# Mutating a minibinder against a Mollisiaceae AA1-like domain-containing protein

Target, an AA1-like domain-containing protein from Mollisiaceae: MRFSTISAIALPILSSFALADDTVTVSDLTVRNINSTIYSVSFSVANTTCSASQPTAVVVCGDSPYRFYIEENSLDSYNLTIYEQTGVAVGLYKEQEVSTICRAGPTGATDYVCQSFSNSTFTLTFDGQ

Starting binder: DEEYEEVVKAIEEAYKRAKSKGPREYPIPNGKPKKISKEEFLRLYREDPEFRESGVQLYVPAQ

Computed backbone of the complex, before any changes:
């Protein structure tokens, strides 16, 4: 907010509001893994669908404040980082391991479809609360 | 330059909120996430129009 009143009032009030936890649920993580490479990924976070083909960089989830980065630990374990934009050019991030169960994919050997079997909760709060 | 001041204010606030715990994390770069200090982010944001226009953001670690 560029209004001086909101900036002045918001600092003490923002400290109170900034202490509120923001917890989001990641669900339905589905990774297609071909030759130990993430071919595609999709999941939902807080009613937002995040997806990408060959996600080798940070991916923006539609028009939402969310972004993600994903890396494989092993065939059935992925490090998922969720970024939430909280202001102009700033935000919070959290990285968590998400376990999946894999089954054979449609194109044969070394093609796997790996799906999470439970929701993952990401707590996106500032440390200094 | 009003946009710049708003960004500086937001970054300073985020930095203060996170300074007591955990490692700081850094903007979403083109590619893999990278680590960067607040001072270097602000320097690049001020001095490098391509950096500023790329939509970079500074992310601090959550709990």

Every structure and outcome here comes from computation, not from measurement.

## Round 1: R17E, E25Q and Q57P

Binder R17 touches target F126 and G128, E25 rests on target Y93, and strand residue Q57 hydrogen-bonds to target R67 and Q85. In this model, the mutations appear to leave the binder far worse at binding. No reliable pose emerges. Proline lacks a backbone NH and may distort the strand, though the other mutations could share the blame.

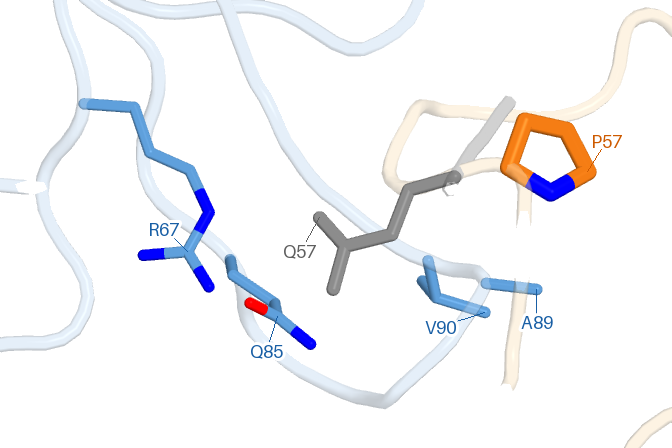
Q57P near target R67, Q85, A89 and V90, with the old side chain gray, the new one orange and target residues blue. Throughout, dashed lines are the polar contacts of just the one model drawn; some don't hold up in repeat predictions, and the text doesn't count them.

## Round 2: G31L, L58Y and A62V

Binder G31 grazes target T56–V58, L58 pairs its backbone with target A89 and G91, and A62 lies against target L92, Y93 and L124. If we introduce these mutations, we see much looser predicted binding. The model cannot place the binder with confidence. Each side chain grows, so crowding is plausible.

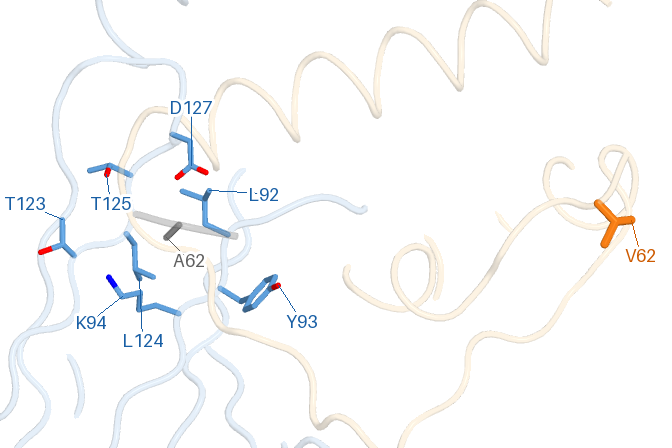
A62V laid onto the earlier pose, beside target L92–K94, T123–T125 and D127.

## Round 3: P27F, V56L and V60I

Binder P27 has no stable contact, V56 brushes target A89, and V60 pairs with target G91 and Y93 while touching F126. The computed result is tighter binding, and this becomes the parent sequence. F27 packs against target V58 and Y83, while L56 stays peripheral and I60 keeps the backbone bonds. The new aromatic packing is the likeliest contributor.

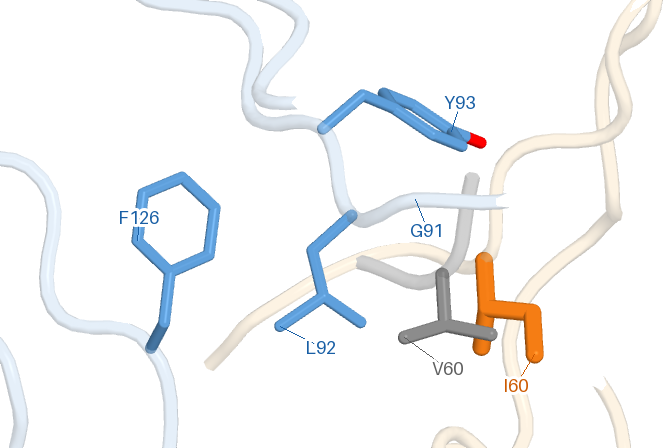
V60I beside target G91, L92, Y93 and F126.

## Round 4: P33D, L56Y and L58H

Binder P33 sits against target V58 and Y69, L56 skims target A89, and L58 pairs with the target strand. Compared with the parent sequence, these mutations produce far looser predicted binding. No dependable pose remains. Aspartate may be a poor partner for the nonpolar surface that proline covers.

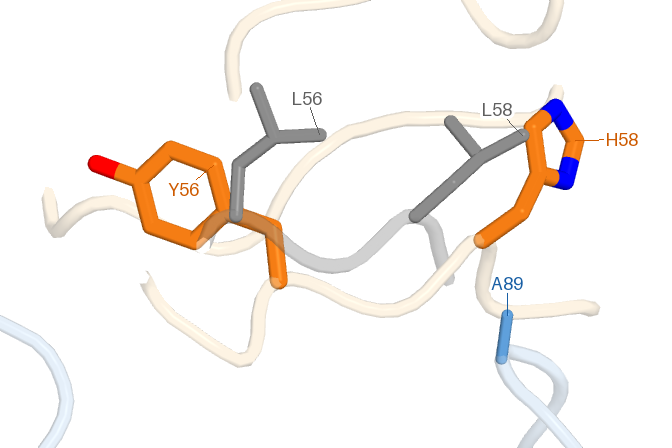
L58H and L56Y near target A89.

## Round 5: E6R, N30G and L56V

Binder E6, N30 and L56 only graze target V88, A57 and A89, respectively. With these mutations, predicted affinity rises, and all are carried forward, restoring the original V56. R6 has no lasting contact, and G30 and V56 remain marginal, so the contacts do not explain the gain.

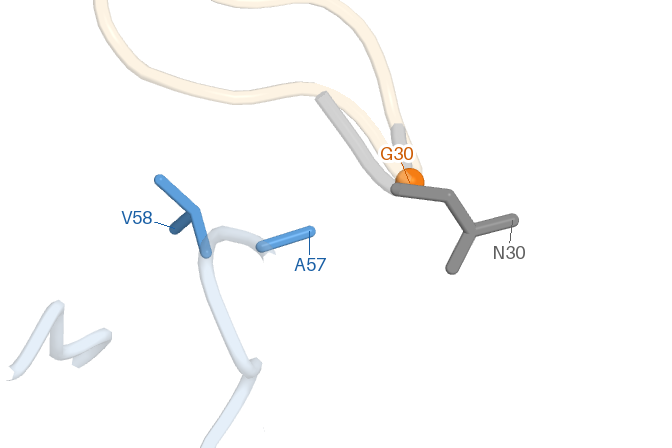
N30G near target A57 and V58.

## Round 6: Q57N, L58M and A62E

Binder Q57 hydrogen-bonds to target R67, L58 pairs with target A89 and G91, and A62 meets target Y93 and F126. The modelled binder appears worse at binding. M58 keeps the pairing and E62 forms a salt bridge with target K94, but N57 bonds to target Q85 instead of R67. Binder Y59 also lets go of R67, and these losses may outweigh the new bridge.

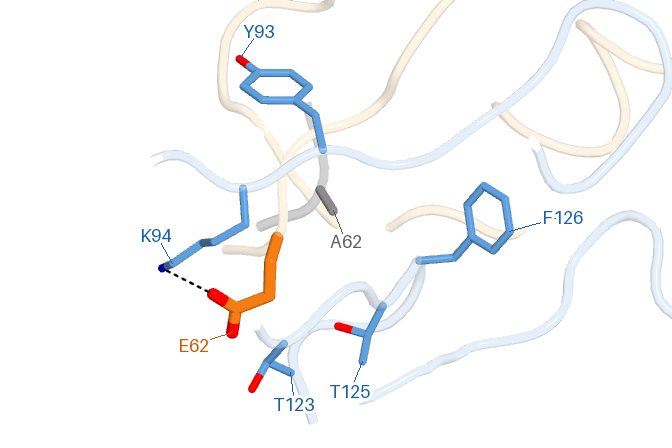
A62E among target Y93, K94, T123, T125 and F126.

## Round 7: A14K, F27I and Y59I

Binder helix residue A14 lies lightly against the target strand, F27 covers target V58 and Y83, and Y59 spans target Y83 and G91–Y93 while bonding to R67. Introducing the mutations gives much looser predicted binding. The pose shifts, with K14 reaching target T86 and V90 and I27 keeping its partners. I59 loses target R67 and L92, suggesting that tyrosine's hydroxyl and broad ring matter.

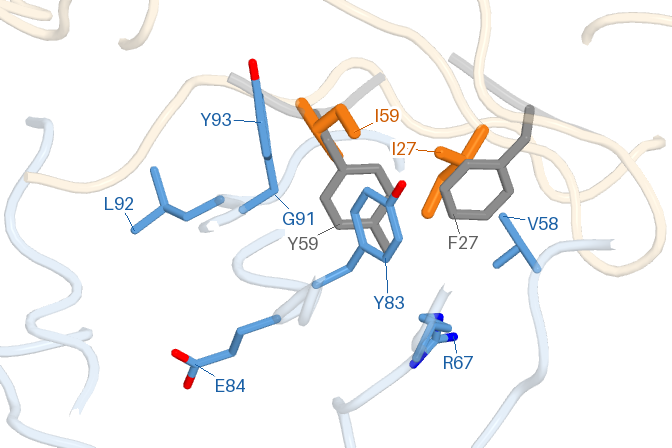
Y59I and F27I with target V58, R67, Y83, E84 and G91–Y93.

## Round 8: P23E and R24I

Binder P23 hydrogen-bonds through its backbone to target Y93, and R24 makes no consistent contact. The calculation gives tighter binding, and both mutations join the parent sequence. E23 keeps the bond, and I24 just reaches Y93. Binder E25 gains packing on target Y83, despite nearing the like-charged E95, and L58 gains target V90 while losing its bond to A89. The benefit may be indirect.

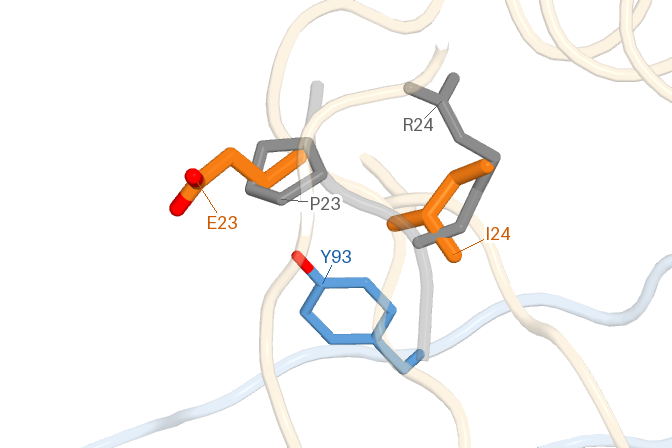
P23E and R24I beside target Y93.

## Round 9: Y15R, G31E and Q57E

Binder Y15 has no regular target partner, G31 shares a backbone bond with target V58, and Q57 now only brushes target R67 and Q85. Against the parent sequence, predicted binding is about equivalent, and the mutations are not kept. R15 stays uninvolved, E31 retains the bond, and E57 forms a salt bridge with R67. Lost packing on target V90 may offset that bridge.

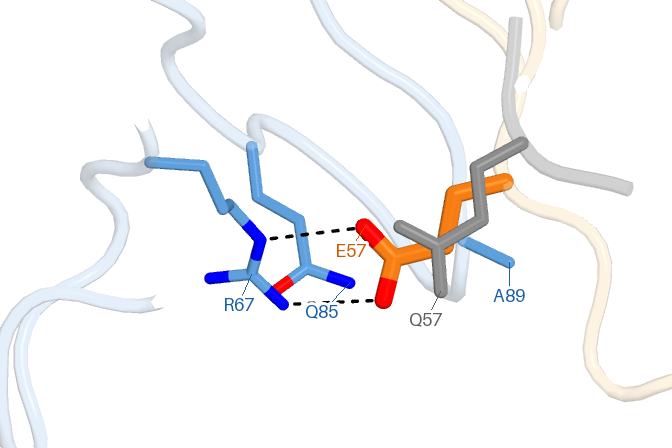
Q57E near target R67, Q85 and A89.

## Round 10: G31E and K34R

Binder G31 bonds to the backbone of target V58, whereas K34 has no stable contact. Once the binder is modified, its predicted affinity falls. R34 finds no partner, the pose shifts, E31 loses the backbone bond, and binder F27 leaves target Y83. Since E31 keeps that bond in round 9, its effect seems to depend on context.

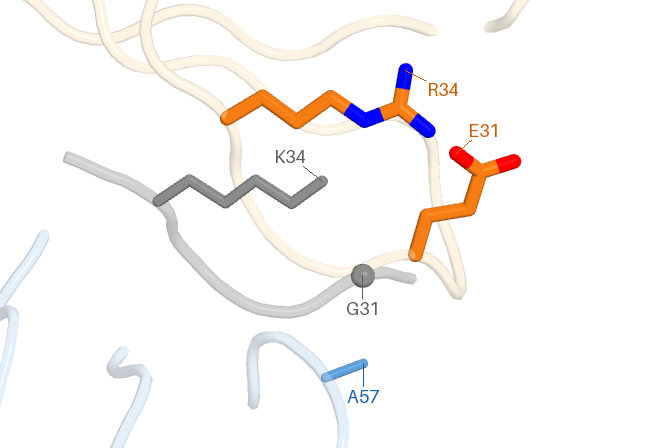
G31E and K34R near target A57.

## Round 11: A14L, P61A and A62L

Binder A14 packs against target V90, P61 against target Y93, and A62 against target L92 and L124, with a backbone bond to Y93. In the model, these mutations leave the binder much worse at binding. In a shifted pose, L14 meets target F17 and F126, L62 touches F126, and both A61 and L62 lose Y93. The added bulk may pry the paired strands apart.

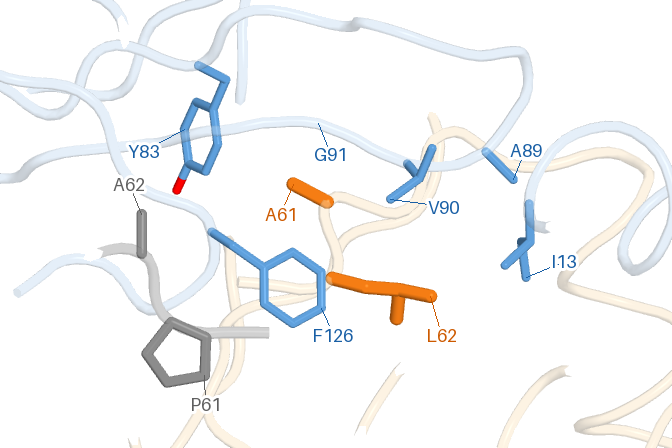
A62L and P61A, with the old binder laid onto the new pose, amid target I13, Y83, A89–G91 and F126.

## Round 12: A14V, E25W and P33F

Binder A14 touches target V90, E25 hydrogen-bonds to target Y83 and rests on Y93, and P33 covers target V58, Y69 and Y83. If we make these mutations, predicted binding loosens greatly. The binder moves, bringing V14 to target L19 and F126. W25 loses Y83, and F33 gives up Y69 and Y83 while gaining R67. The larger side chains probably fit this surface poorly.

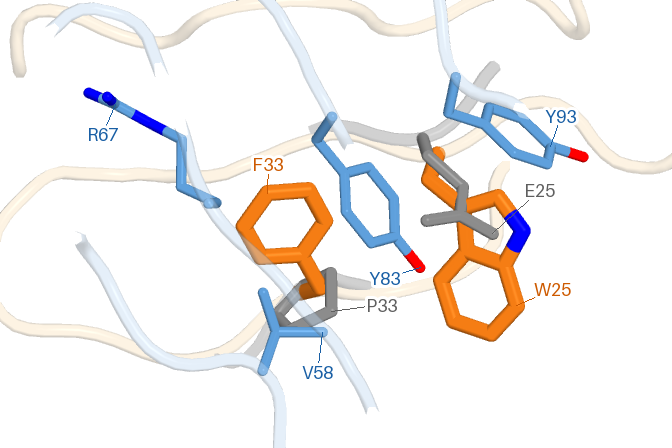
E25W and P33F, with the old binder laid onto the new pose, beside target V58, R67, Y83 and Y93.

## Round 13: R17T, G30Q and A62L

Binder R17 skims target F126–G128, G30 skims target A57, and A62 meets target L92, Y93 and L124. Computed binding is far weaker. T17 loses contact and Q30 stays marginal. As in round 11, the pose shifts and L62 touches target F126 without bonding to Y93, which casts suspicion on leucine here.

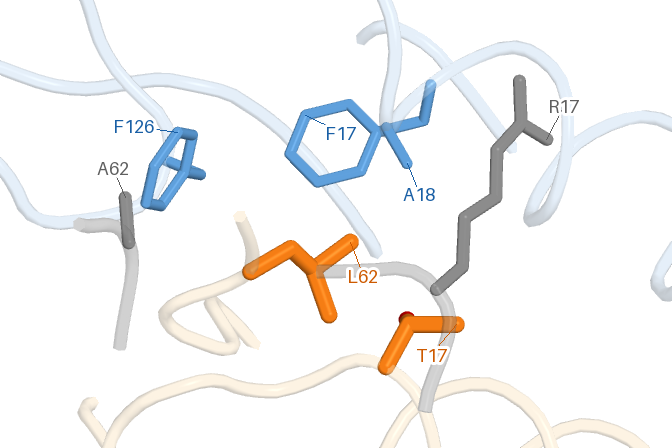
A62L and R17T, with the old binder laid onto the new pose, near target F17, A18 and F126.

## Round 14: R17Y, E53K and Q57E

Binder R17 grazes target F126–G128, helix residue E53 has no steady partner, and Q57 grazes target R67 and Q85. Relative to the parent sequence, the mutations produce tighter predicted binding and are carried forward. Y17 hydrogen-bonds to target D22 and packs against L92, F126 and D127. E57 bridges to target R67, while K53 stays uninvolved. The same bridge brings no net gain in round 9, so tyrosine may be the main contributor.

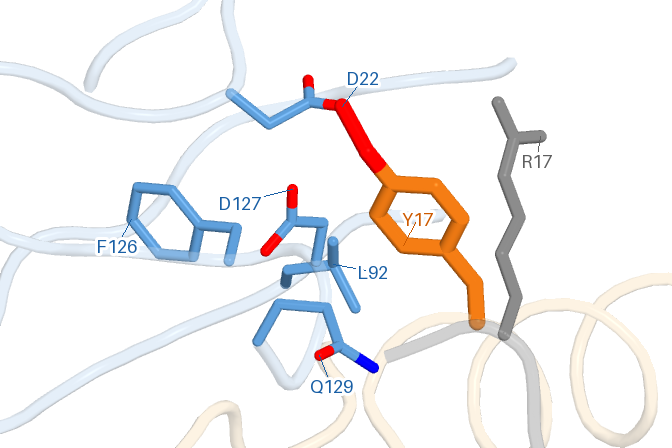
R17Y among target D22, L92, F126, D127 and Q129.

## Round 15: E25Y, G31K and E57Q

Binder E25 hydrogen-bonds to target Y83, G31 pairs with target V58, and E57 bridges to target R67. With these mutations, predicted affinity falls steeply. Y25 packs against target T81, Y83 and Y93, and Q57 bonds to target Q85, but all the polar links above are gone. The new contacts apparently cannot replace them.

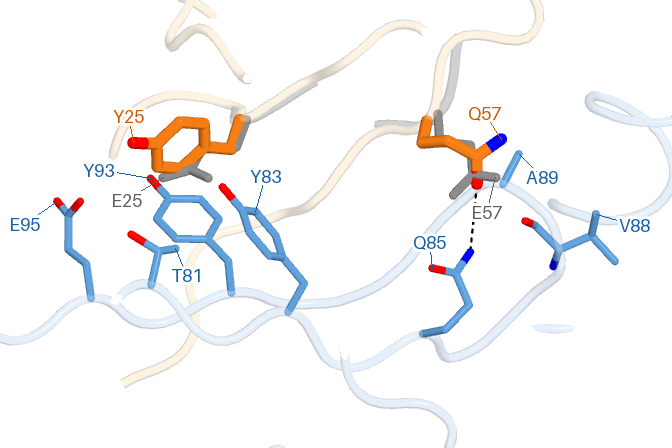
E25Y and E57Q, with the old binder laid onto the new pose, among target T81, Y83, Q85, V88, A89, Y93 and E95.

## Round 16: L58F, I60L and A62I

Binder L58, I60 and A62 pair with target A89, G91 and Y93, and pack against V90, L92 and F126, respectively. In this model, the mutated binder appears far worse at binding. The backbone bonds survive and F58 retains V90, but L60 loses L92, and I62 trades F126 for L92, K94 and L124. Side-chain fit may be responsible, although these modest changes hardly explain so large a drop.

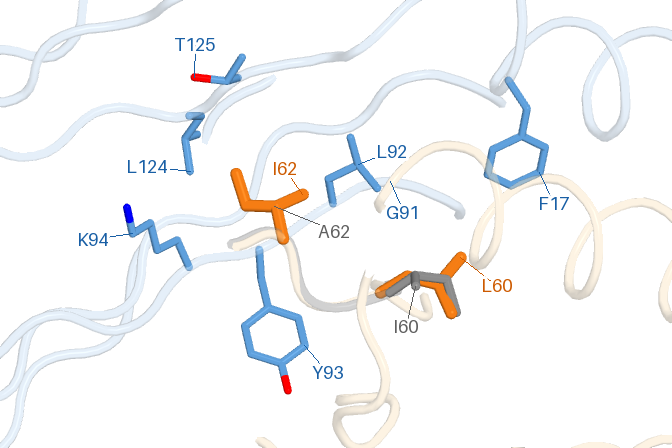
A62I and I60L, with the old binder laid onto the new pose, beside target F17, G91–K94, L124 and T125.

## The final design

The best design comes from round 14 and is predicted to bind far better than the start, with a confidently modelled interface. It carries E6R, R17Y, P23E, R24I, P27F, N30G, E53K, Q57E and V60I.

Final binder: DEEYERVVKAIEEAYKYAKSKGEIEYFIPGGKPKKISKEEFLRLYREDPEFRKSGVELYIPAQ

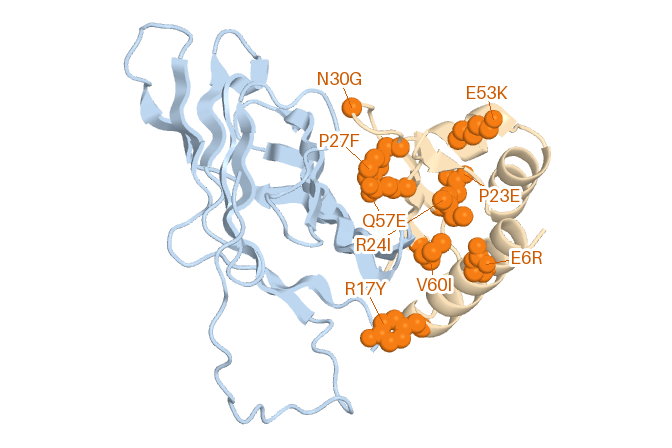
The final complex, with the target pale blue, the binder pale orange and side chains that differ from the start as orange spheres.

## What this target wants

The predictions favor a binder strand, positions 58–62, paired with target A89–Y93. Its preferred side chains are leucine at 58 against target V90, tyrosine at 59 reaching target R67 and Y83, isoleucine at 60 against target L92, proline at 61 on target Y93, and a small alanine at 62.

Around that strand, they favor aromatic residues at binder 17, by target L92 and F126, and at 27, over target V58 and Y83. Glutamates at binder 25 and 57 engage target Y83 and R67, while G31 and P33 fit the binder loop against target V58 and Y69.

Because mutations come in groups, these individual preferences remain inferences. The predictions argue against proline at binder 57, extra bulk at 14, 58 or 62, large aromatics at 25, replacing P33, and giving up the bonds to target R67.